Target, the bacterial response receiver CheY associated with MCPs of class 36H: MNNKVMIIDDNEYIRESIEILFRAKRINVLTASGGEECLHHLEAGFRGVLLMDIMMPEMDGWDTIRQMVARGLYEGNTILMLTAMGEPDGRMEEIQKYVTDYLTKPFNPTALLEAVEYYHQLLVSGSTDVRQ

Starting design, a 64-residue minibinder: SEEEELIIKLEARFRRPMKKAMKAIEEVKKKIEEDGGSEELEEELEELEQILEFIIQILEFLEQ

The site on the target is largely helical. One stretch presents the nonpolar side chains of Tyr13, Ile14, Ile18, Ile20, Leu21 and Ala24, with Ser17 among them and the charged Glu12, Glu16, Glu19, Arg23, Lys25 and Arg26 alongside. A second comprises the Lys105 to Asn108 loop and the following helix, which carries Pro109, Thr110 and Leu113. The binder meets this surface with two helices, initially using Phe14 and Lys20 of helix 1 and Gln50, Ile51, Phe54, Gln57, Ile58, Phe61 and Leu62 of helix 2.

All structures and binding effects described here are computed, not measured. Each trial mutates the best binder so far, called the reference, and is compared with it. The starting design is the first reference.

## Trial 1: Ala24Leu + Phe54Tyr

Binder Ala24, in helix 1, has no stable contact with the target, while Phe54, in helix 2, lies against target Ser17, Ile18 and Phe107. With both replaced, predicted affinity falls, and the reference is kept.

The mutant cannot be placed on the target with confidence, so its contacts are unknown. Tyrosine may bring a hydroxyl into a mostly nonpolar patch that offers it no good partner, or leucine may be too bulky at position 24. The two effects cannot be separated.

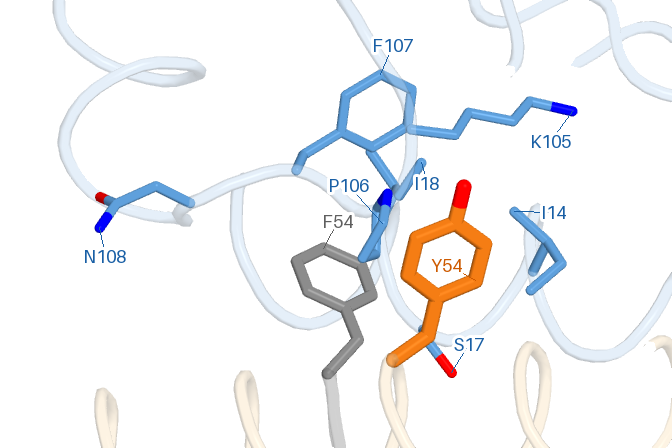
Binder Phe54Tyr near target Ser17, Ile18 and Phe107, with the old side chain in gray, the new one in orange and target residues in blue. Dashes in these pictures mark polar contacts in a single prediction; the text counts only contacts that most of the models share.

## Trial 2: Pro17Val

Pro17 lies within binder helix 1 and only grazes target Tyr13 and Glu16. Valine here raises predicted affinity, and the mutant becomes the reference.

Val17 rests against target Glu16, and neighboring binder residues engage as well: Leu10 meets target Arg23, and Arg13 contacts target Glu16 and forms a salt bridge with Glu19. Binder Lys20 loses its packing against target Tyr13. Proline lacks the amide hydrogen needed for helical hydrogen bonding, so its removal probably lets helix 1 settle more closely along the target.

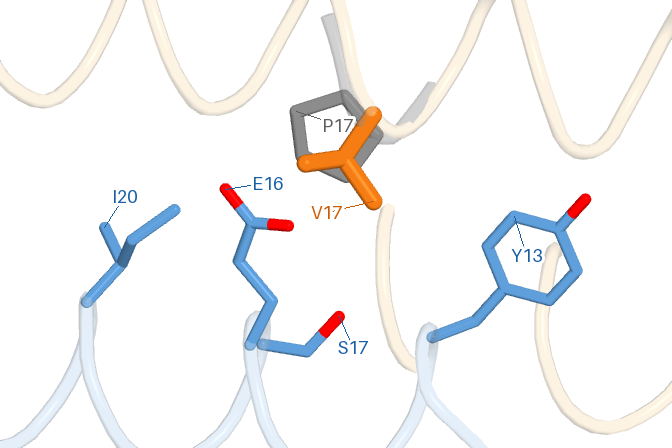
Binder Pro17Val with target Tyr13, Glu16, Ser17 and Ile20.

## Trial 3: Gln50Ile

Gln50, in binder helix 2, makes marginal contact with Pro106 in the target loop. Predicted affinity is essentially unchanged by isoleucine, and the mutation is not retained.

Ile50 lies against both target Lys105 and Pro106, and binder Lys20 regains target Tyr13. The added contacts bring no evident benefit, perhaps because this edge of the site is too exposed to reward a nonpolar side chain.

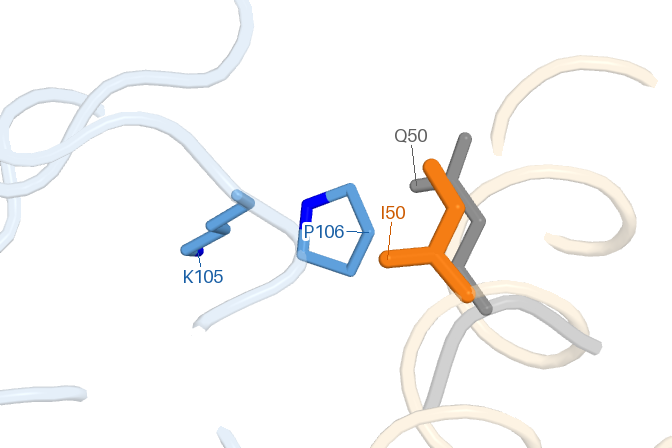
Binder Gln50Ile beside target Lys105 and Pro106.

## Trial 4: Glu47Ala + Phe61Tyr

Both positions are in binder helix 2. Glu47 brushes target Asn11, whereas Phe61 is surrounded by target Leu21, Lys25, Pro109, Thr110 and Leu113. The pair leaves predicted affinity about where it was, so the reference stands.

Ala47 has no persistent partner, Tyr61 keeps the same neighbors as phenylalanine, and binder Lys20 again reaches target Tyr13. The aromatic ring probably supplies what matters at position 61, with room for a hydroxyl, while the Asn11 contact seems dispensable.

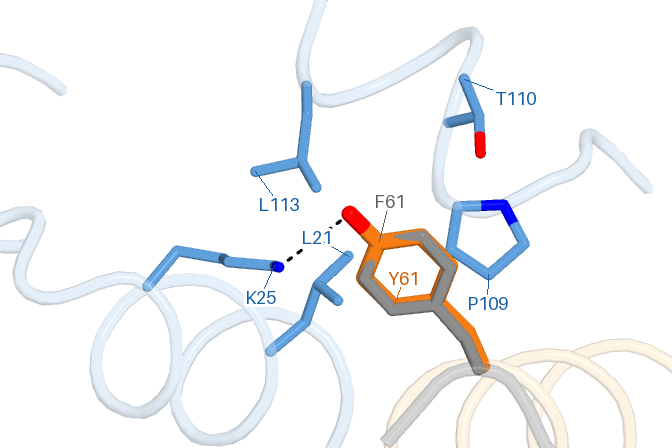
Binder Phe61Tyr among target Leu21, Lys25, Pro109, Thr110 and Leu113.

## Trial 5: Arg13Trp + Phe14Tyr

In binder helix 1, Arg13 forms salt bridges with target Glu16 and Glu19, lies along Ile20 and approaches the like charge of Arg23. Its neighbor Phe14 covers target Ser17 and Ile20. Predicted affinity falls sharply, and both mutations are discarded.

No reliable binding arrangement emerges. Tryptophan puts a rigid, uncharged ring in a highly charged region, and tyrosine adds a hydroxyl where it could be buried. Either change, or their combined bulk, might unseat helix 1.

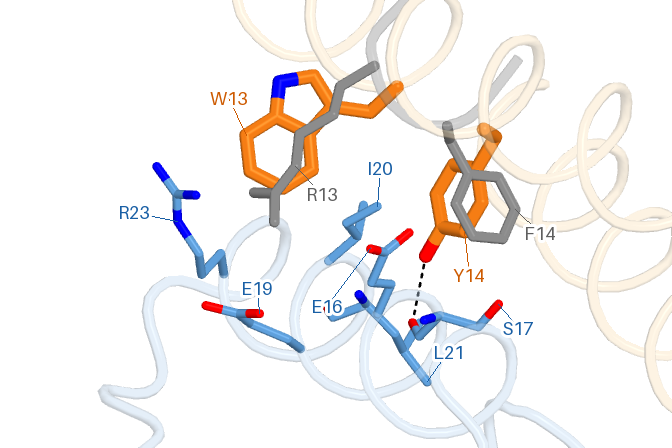
Binder Arg13Trp + Phe14Tyr near target Glu16, Ser17, Glu19, Ile20 and Arg23.

## Trial 6: Phe14Trp + Leu62Tyr

Binder Phe14 contacts target Ser17 and Ile20, and Leu62, near the end of helix 2, just reaches target Ala24. There is no appreciable change in predicted affinity, and neither mutation is kept.

Trp14 retains only a light touch on target Ile20. Tyr62 lies against target Leu21, Ala24 and Lys25 and hydrogen bonds to the Leu21 backbone. Binder Lys20 and Ala24 gain target Tyr13, Phe54 gains Pro109, and Arg13 loses its packing against Glu16. A poorer fit at position 14 may cancel a better one at 62, although neither is tested alone.

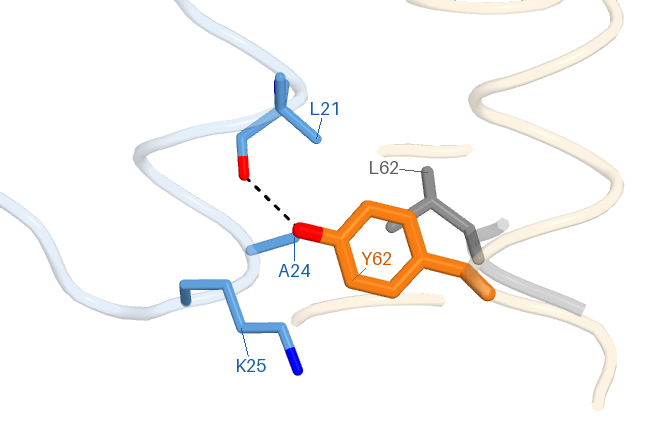
Binder Leu62Tyr with target Leu21, Ala24 and Lys25.

## Trial 7: Glu3Arg + Leu10Met

Near the start of binder helix 1, Glu3 forms a salt bridge with target Arg26, and Leu10 sits against target Ile20, Arg23 and Ala24. These substitutions lower predicted affinity and are not carried forward.

Arg3 now places a positive charge beside target Arg26, and Met10 holds on to Ile20 alone. Binder Arg13 loses its packing against target Glu16, while Lys20 recovers Tyr13. Charge repulsion and the loss of leucine's broader coverage are both plausible causes.

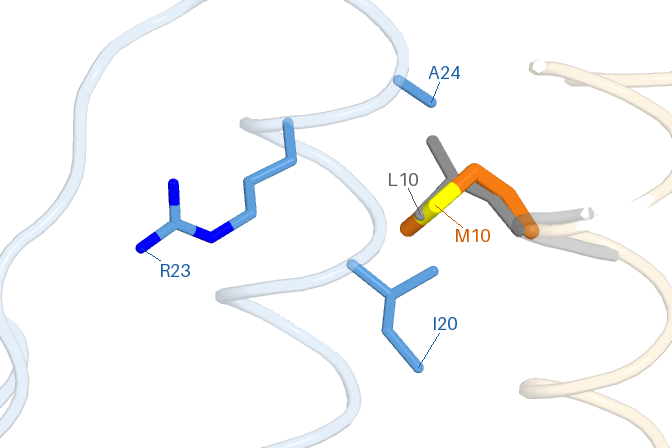
Binder Leu10Met near target Ile20, Arg23 and Ala24.

## Trial 8: Arg13Leu + Gln50Arg

Binder Arg13 pairs with target Glu16 and Glu19 and lies over Ile20, and Gln50 skims target Pro106. Predicted affinity falls, leaving the reference in place.

Leu13 forms no salt bridge and scarcely reaches target Ile20. Arg50 is as loosely engaged with Pro106 as glutamine was, and binder Lys20 returns to target Tyr13. The larger contact loss is at position 13, suggesting that it suits a side chain able to both cover Ile20 and reach a charged partner. A penalty from Arg50 is not excluded.

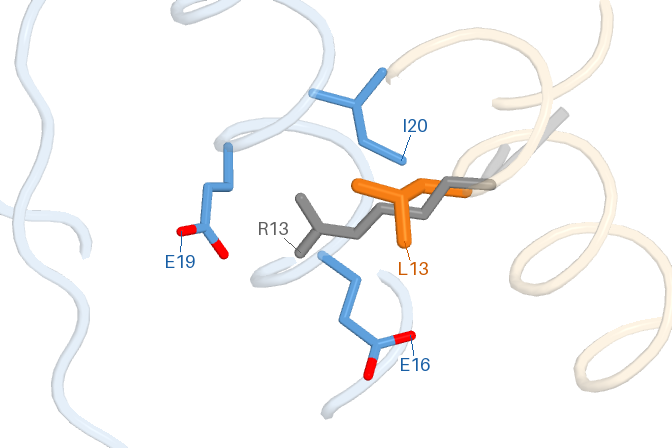
Binder Arg13Leu with target Glu16, Glu19 and Ile20.

## Trial 9: Lys20Arg + Ile51Ala

Lys20, in binder helix 1, has only a glancing contact with target Tyr13, while Ile51, in helix 2, presses against target Tyr13 and Ile14. Predicted affinity rises, and both mutations enter the reference.

Arg20 lies against target Tyr13 and forms salt bridges with Glu12 and Glu16. Ala51 keeps target Ile14 but releases Tyr13. Arginine's broad guanidinium group suits an aromatic ring flanked by acids, and the smaller alanine may give that ring more room. Either could account for the gain.

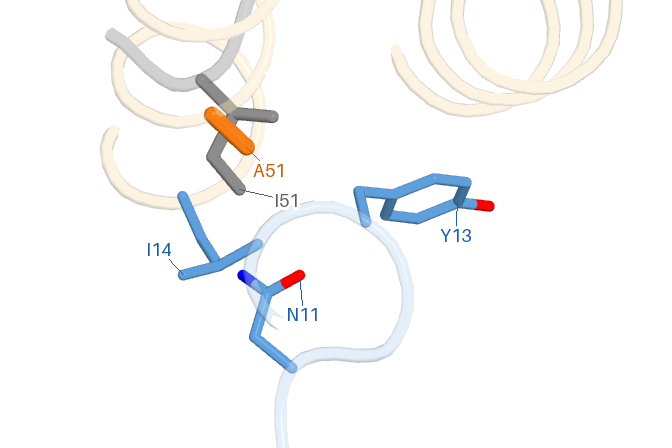
Binder Ile51Ala near target Asn11, Tyr13 and Ile14.

## Trial 10: Phe14Ile + Ile58Val

Phe14 in binder helix 1 contacts target Ser17 and Ile20, and Ile58 in helix 2 contacts target Ser17 and Leu21. Together the mutations produce a large rise in predicted affinity, and this design becomes the reference.

Ile14 keeps both partners, and Val58 keeps only Leu21. Binder Phe54 gains target Pro109, while Phe61 loses Thr110. These modest shifts do not explain the size of the effect. Both side chains shrink beside target Ser17 while staying nonpolar, which may relieve crowding and let the helices seat better, but their separate contributions are unknown.

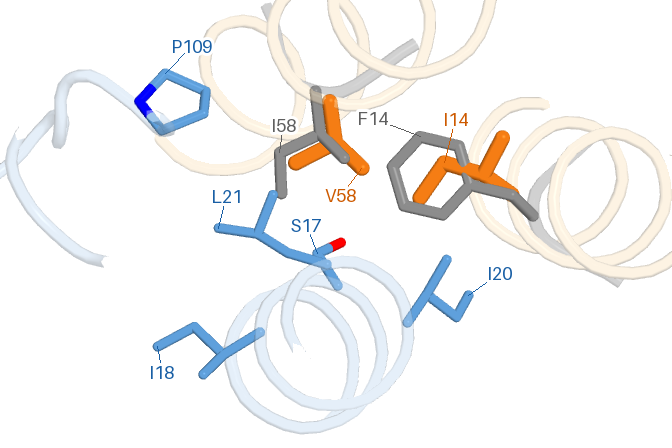
Binder Phe14Ile + Ile58Val around target Ser17, Ile18, Ile20, Leu21 and Pro109.

## Trial 11: Glu3Met + Glu53Asp

In this reference, binder Glu3 is only loosely in touch with target Arg26, and Glu53, in helix 2, rests on target Pro106. Predicted affinity holds steady, and the mutations are set aside.

Met3 lies against Arg26, while the shorter Asp53 largely withdraws from Pro106. The changes may offset each other, or both peripheral contacts may count for little.

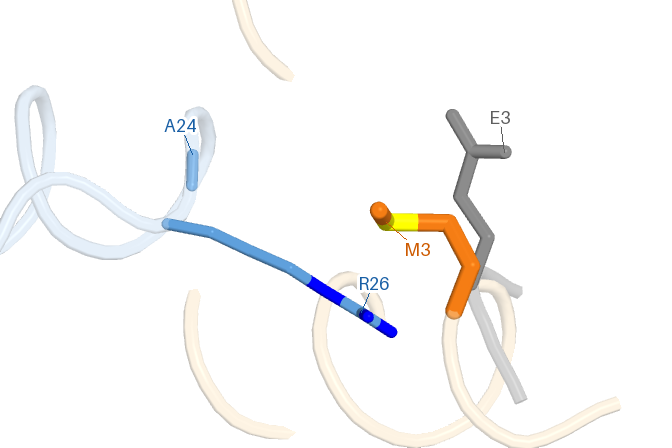
Binder Glu3Met beside target Ala24 and Arg26.

## Trial 12: Leu6Asn + Leu62Glu

Leu6, in binder helix 1, lies against target Arg26, and Leu62, in helix 2, lightly touches target Ile20 and Ala24. A steep fall in predicted affinity follows, and the reference is retained.

Asn6 has no lasting target contact, and Glu62 only grazes target Ala24. Binder Ala24, elsewhere, gains target Tyr13. The penalty is large for so little lost contact. Glutamate may be costly beside a nonpolar surface, asparagine is a poor helix former, and the leucines might also help hold the binder's helices together.

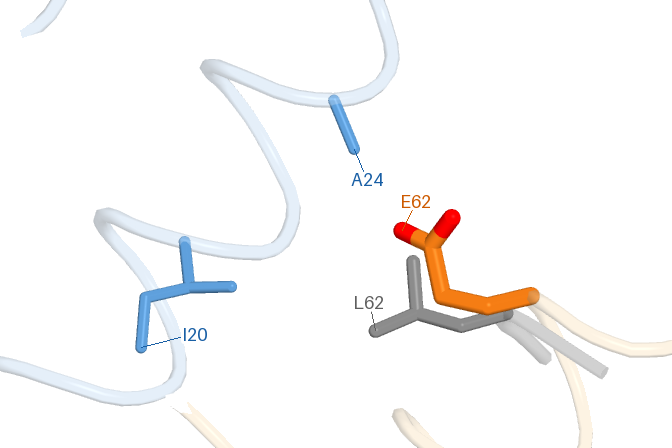
Binder Leu62Glu near target Ile20 and Ala24.

## Trial 13: Ala24Ser

Binder Ala24, in helix 1, sits at the fringe of target Tyr13. With serine in its place, predicted affinity stays level, and alanine is kept.

Ser24 contacts and hydrogen bonds to target Tyr13, which also gains a backbone hydrogen bond with binder Arg20. However, binder Arg13 loses its salt bridge to target Glu19, and Phe54 loses Pro109. A small polar residue seems to fit, but the new hydrogen bonds may merely replace those made with water or be offset by the losses.

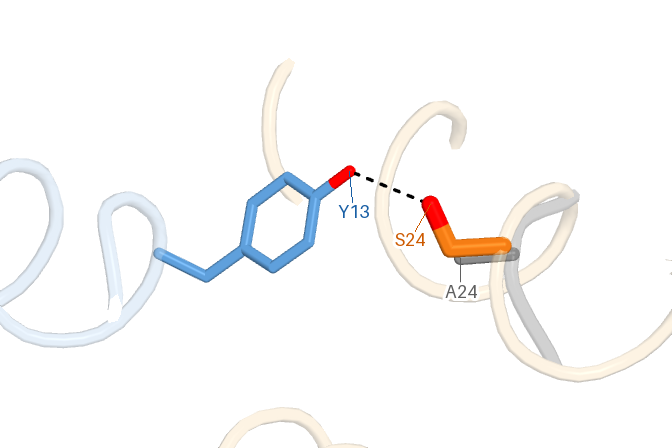
Binder Ala24Ser next to target Tyr13.

## Trial 14: Arg13Glu

Binder Arg13 forms a salt bridge with target Glu19 and lies over Ile20, close to the positive Arg23. Reversing its charge makes little difference to predicted affinity, and the reference is unchanged.

Glu13 still covers target Ile20 and now pairs with Arg23. Binder Ala24 gains target Tyr13, and Phe54 loses Pro109. Because the target offers both charges here, either sign can apparently find a partner, which the uncharged tryptophan and leucine could not.

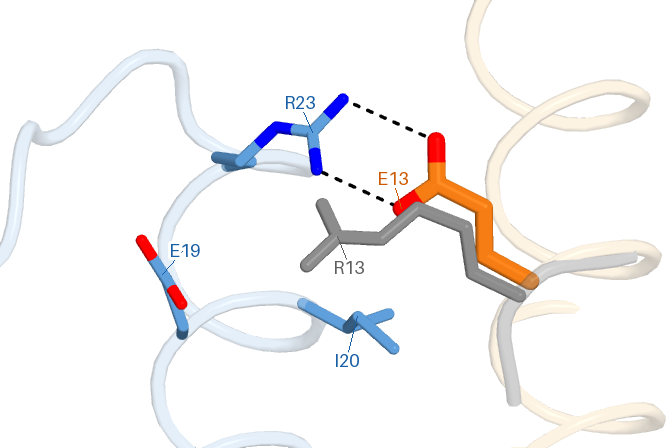
Binder Arg13Glu with target Glu19, Ile20 and Arg23.

## Trial 15: Glu3Asp + Ile7Val

Early in binder helix 1, Glu3 and Ile7 make faint contacts with target Arg26 and Ala24, respectively. Shortening both yields much the same predicted affinity, and neither change is adopted.

Asp3 forms a salt bridge with Arg26, and Val7 loses regular contact with the target. An ion pair at this edge is probably well solvated and worth little, consistent with the tolerance of methionine at position 3.

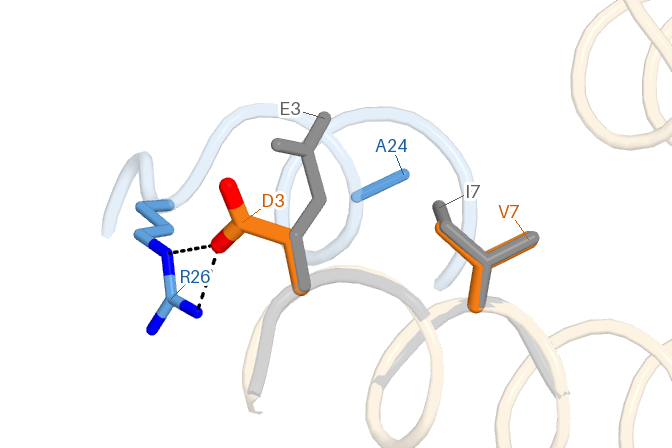
Binder Glu3Asp + Ile7Val near target Ala24 and Arg26.

## Trial 16: Glu2Ser

Glu2, at the tip of binder helix 1, hardly reaches target Arg26. Predicted affinity neither rises nor falls noticeably, so glutamate stays.

Ser2 is similarly marginal, and binder Phe54 loses target Pro109. The charge at position 2 appears to contribute little.

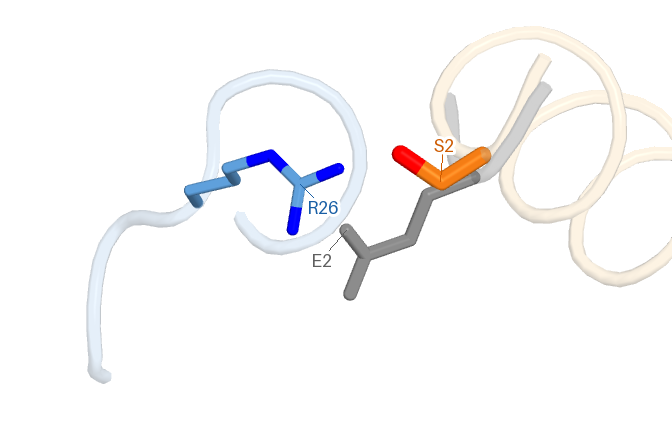
Binder Glu2Ser beside target Arg26.

## Trial 17: Arg20Tyr + Glu47Gln

Binder Arg20 bridges target Glu12 and Glu16 and lies against Tyr13, while Glu47 brushes target Asn11. The mutant matches the reference in predicted affinity and does not replace it.

Tyr20 gives up the salt bridges and only skims Tyr13, and Gln47 remains loosely associated with Asn11. Binder Arg13 gains a salt bridge with target Glu16, and binder Ala24 meets Tyr13. These contacts may compensate, or the Arg20 salt bridges may matter less than they appear to, leaving more of the gain in trial 9 to Ala51.

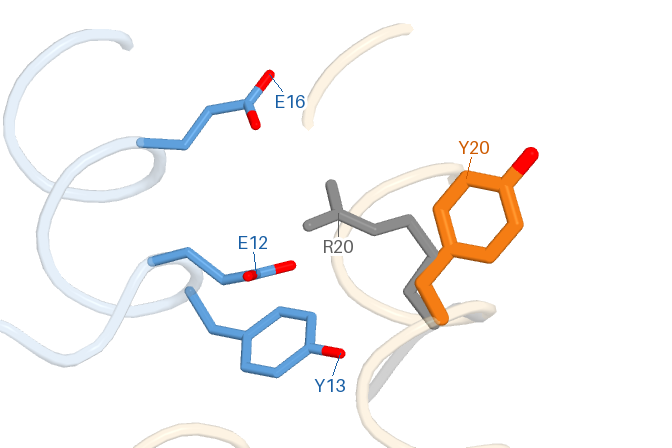
Binder Arg20Tyr with target Glu12, Tyr13 and Glu16.

## Final design

The best design is that of trial 10, carrying Phe14Ile + Pro17Val + Lys20Arg + Ile51Ala + Ile58Val. Its predicted affinity is far above that of the starting design, and its interface is modelled with confidence.

Final sequence: SEEEELIIKLEARIRRVMKRAMKAIEEVKKKIEEDGGSEELEEELEELEQALEFIIQVLEFLEQ

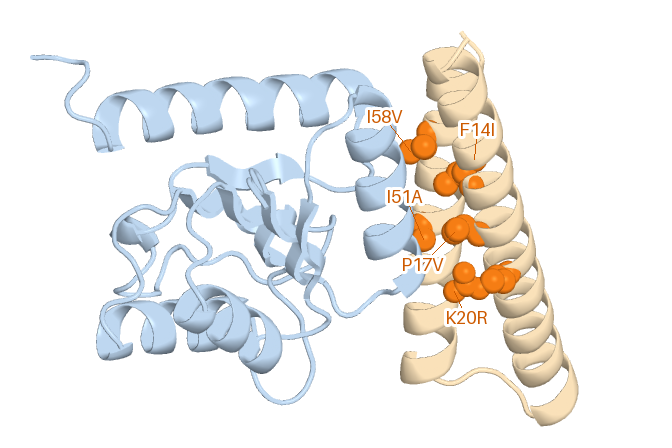
The whole final complex, with the target in pale blue, the binder in pale orange and side chains that differ from the start as orange spheres.

## What the target wants from a binder

The predictions favor a nonpolar core of well-matched size. Binder Phe54 covers target Ser17, Ile18, Phe107 and Pro109, and an aromatic ring at 61 spans target Leu21, Lys25, Pro109 and Leu113. Between the helices, compact side chains are preferred: Ile14 and Val58 together over target Ser17, Ile20 and Leu21, and Ala51, introduced with Arg20, against target Ile14. Valine in place of proline at 17, facing target Tyr13 and Glu16, is the only gain traced to a single mutation.

Around this core, the predictions favor leucines at binder positions 6 and 10, toward target Arg26 and Ile20, and a charged residue of either sign at 13. Arginine at 20 complements target Glu12, Tyr13 and Glu16 but appears replaceable. Extra contacts from binder positions 3, 24 and 50 bring no clear predicted gain.

Besides proline at 17, the changes to avoid are known only in pairs: leucine at 24 with tyrosine at 54, tryptophan at 13 with tyrosine at 14, leucine at 13 with arginine at 50, arginine at 3 with methionine at 10, and asparagine at 6 with glutamate at 62. Overall, the predictions favor keeping the nonpolar face intact and uncrowded, with charges placed where the target offers an opposite one.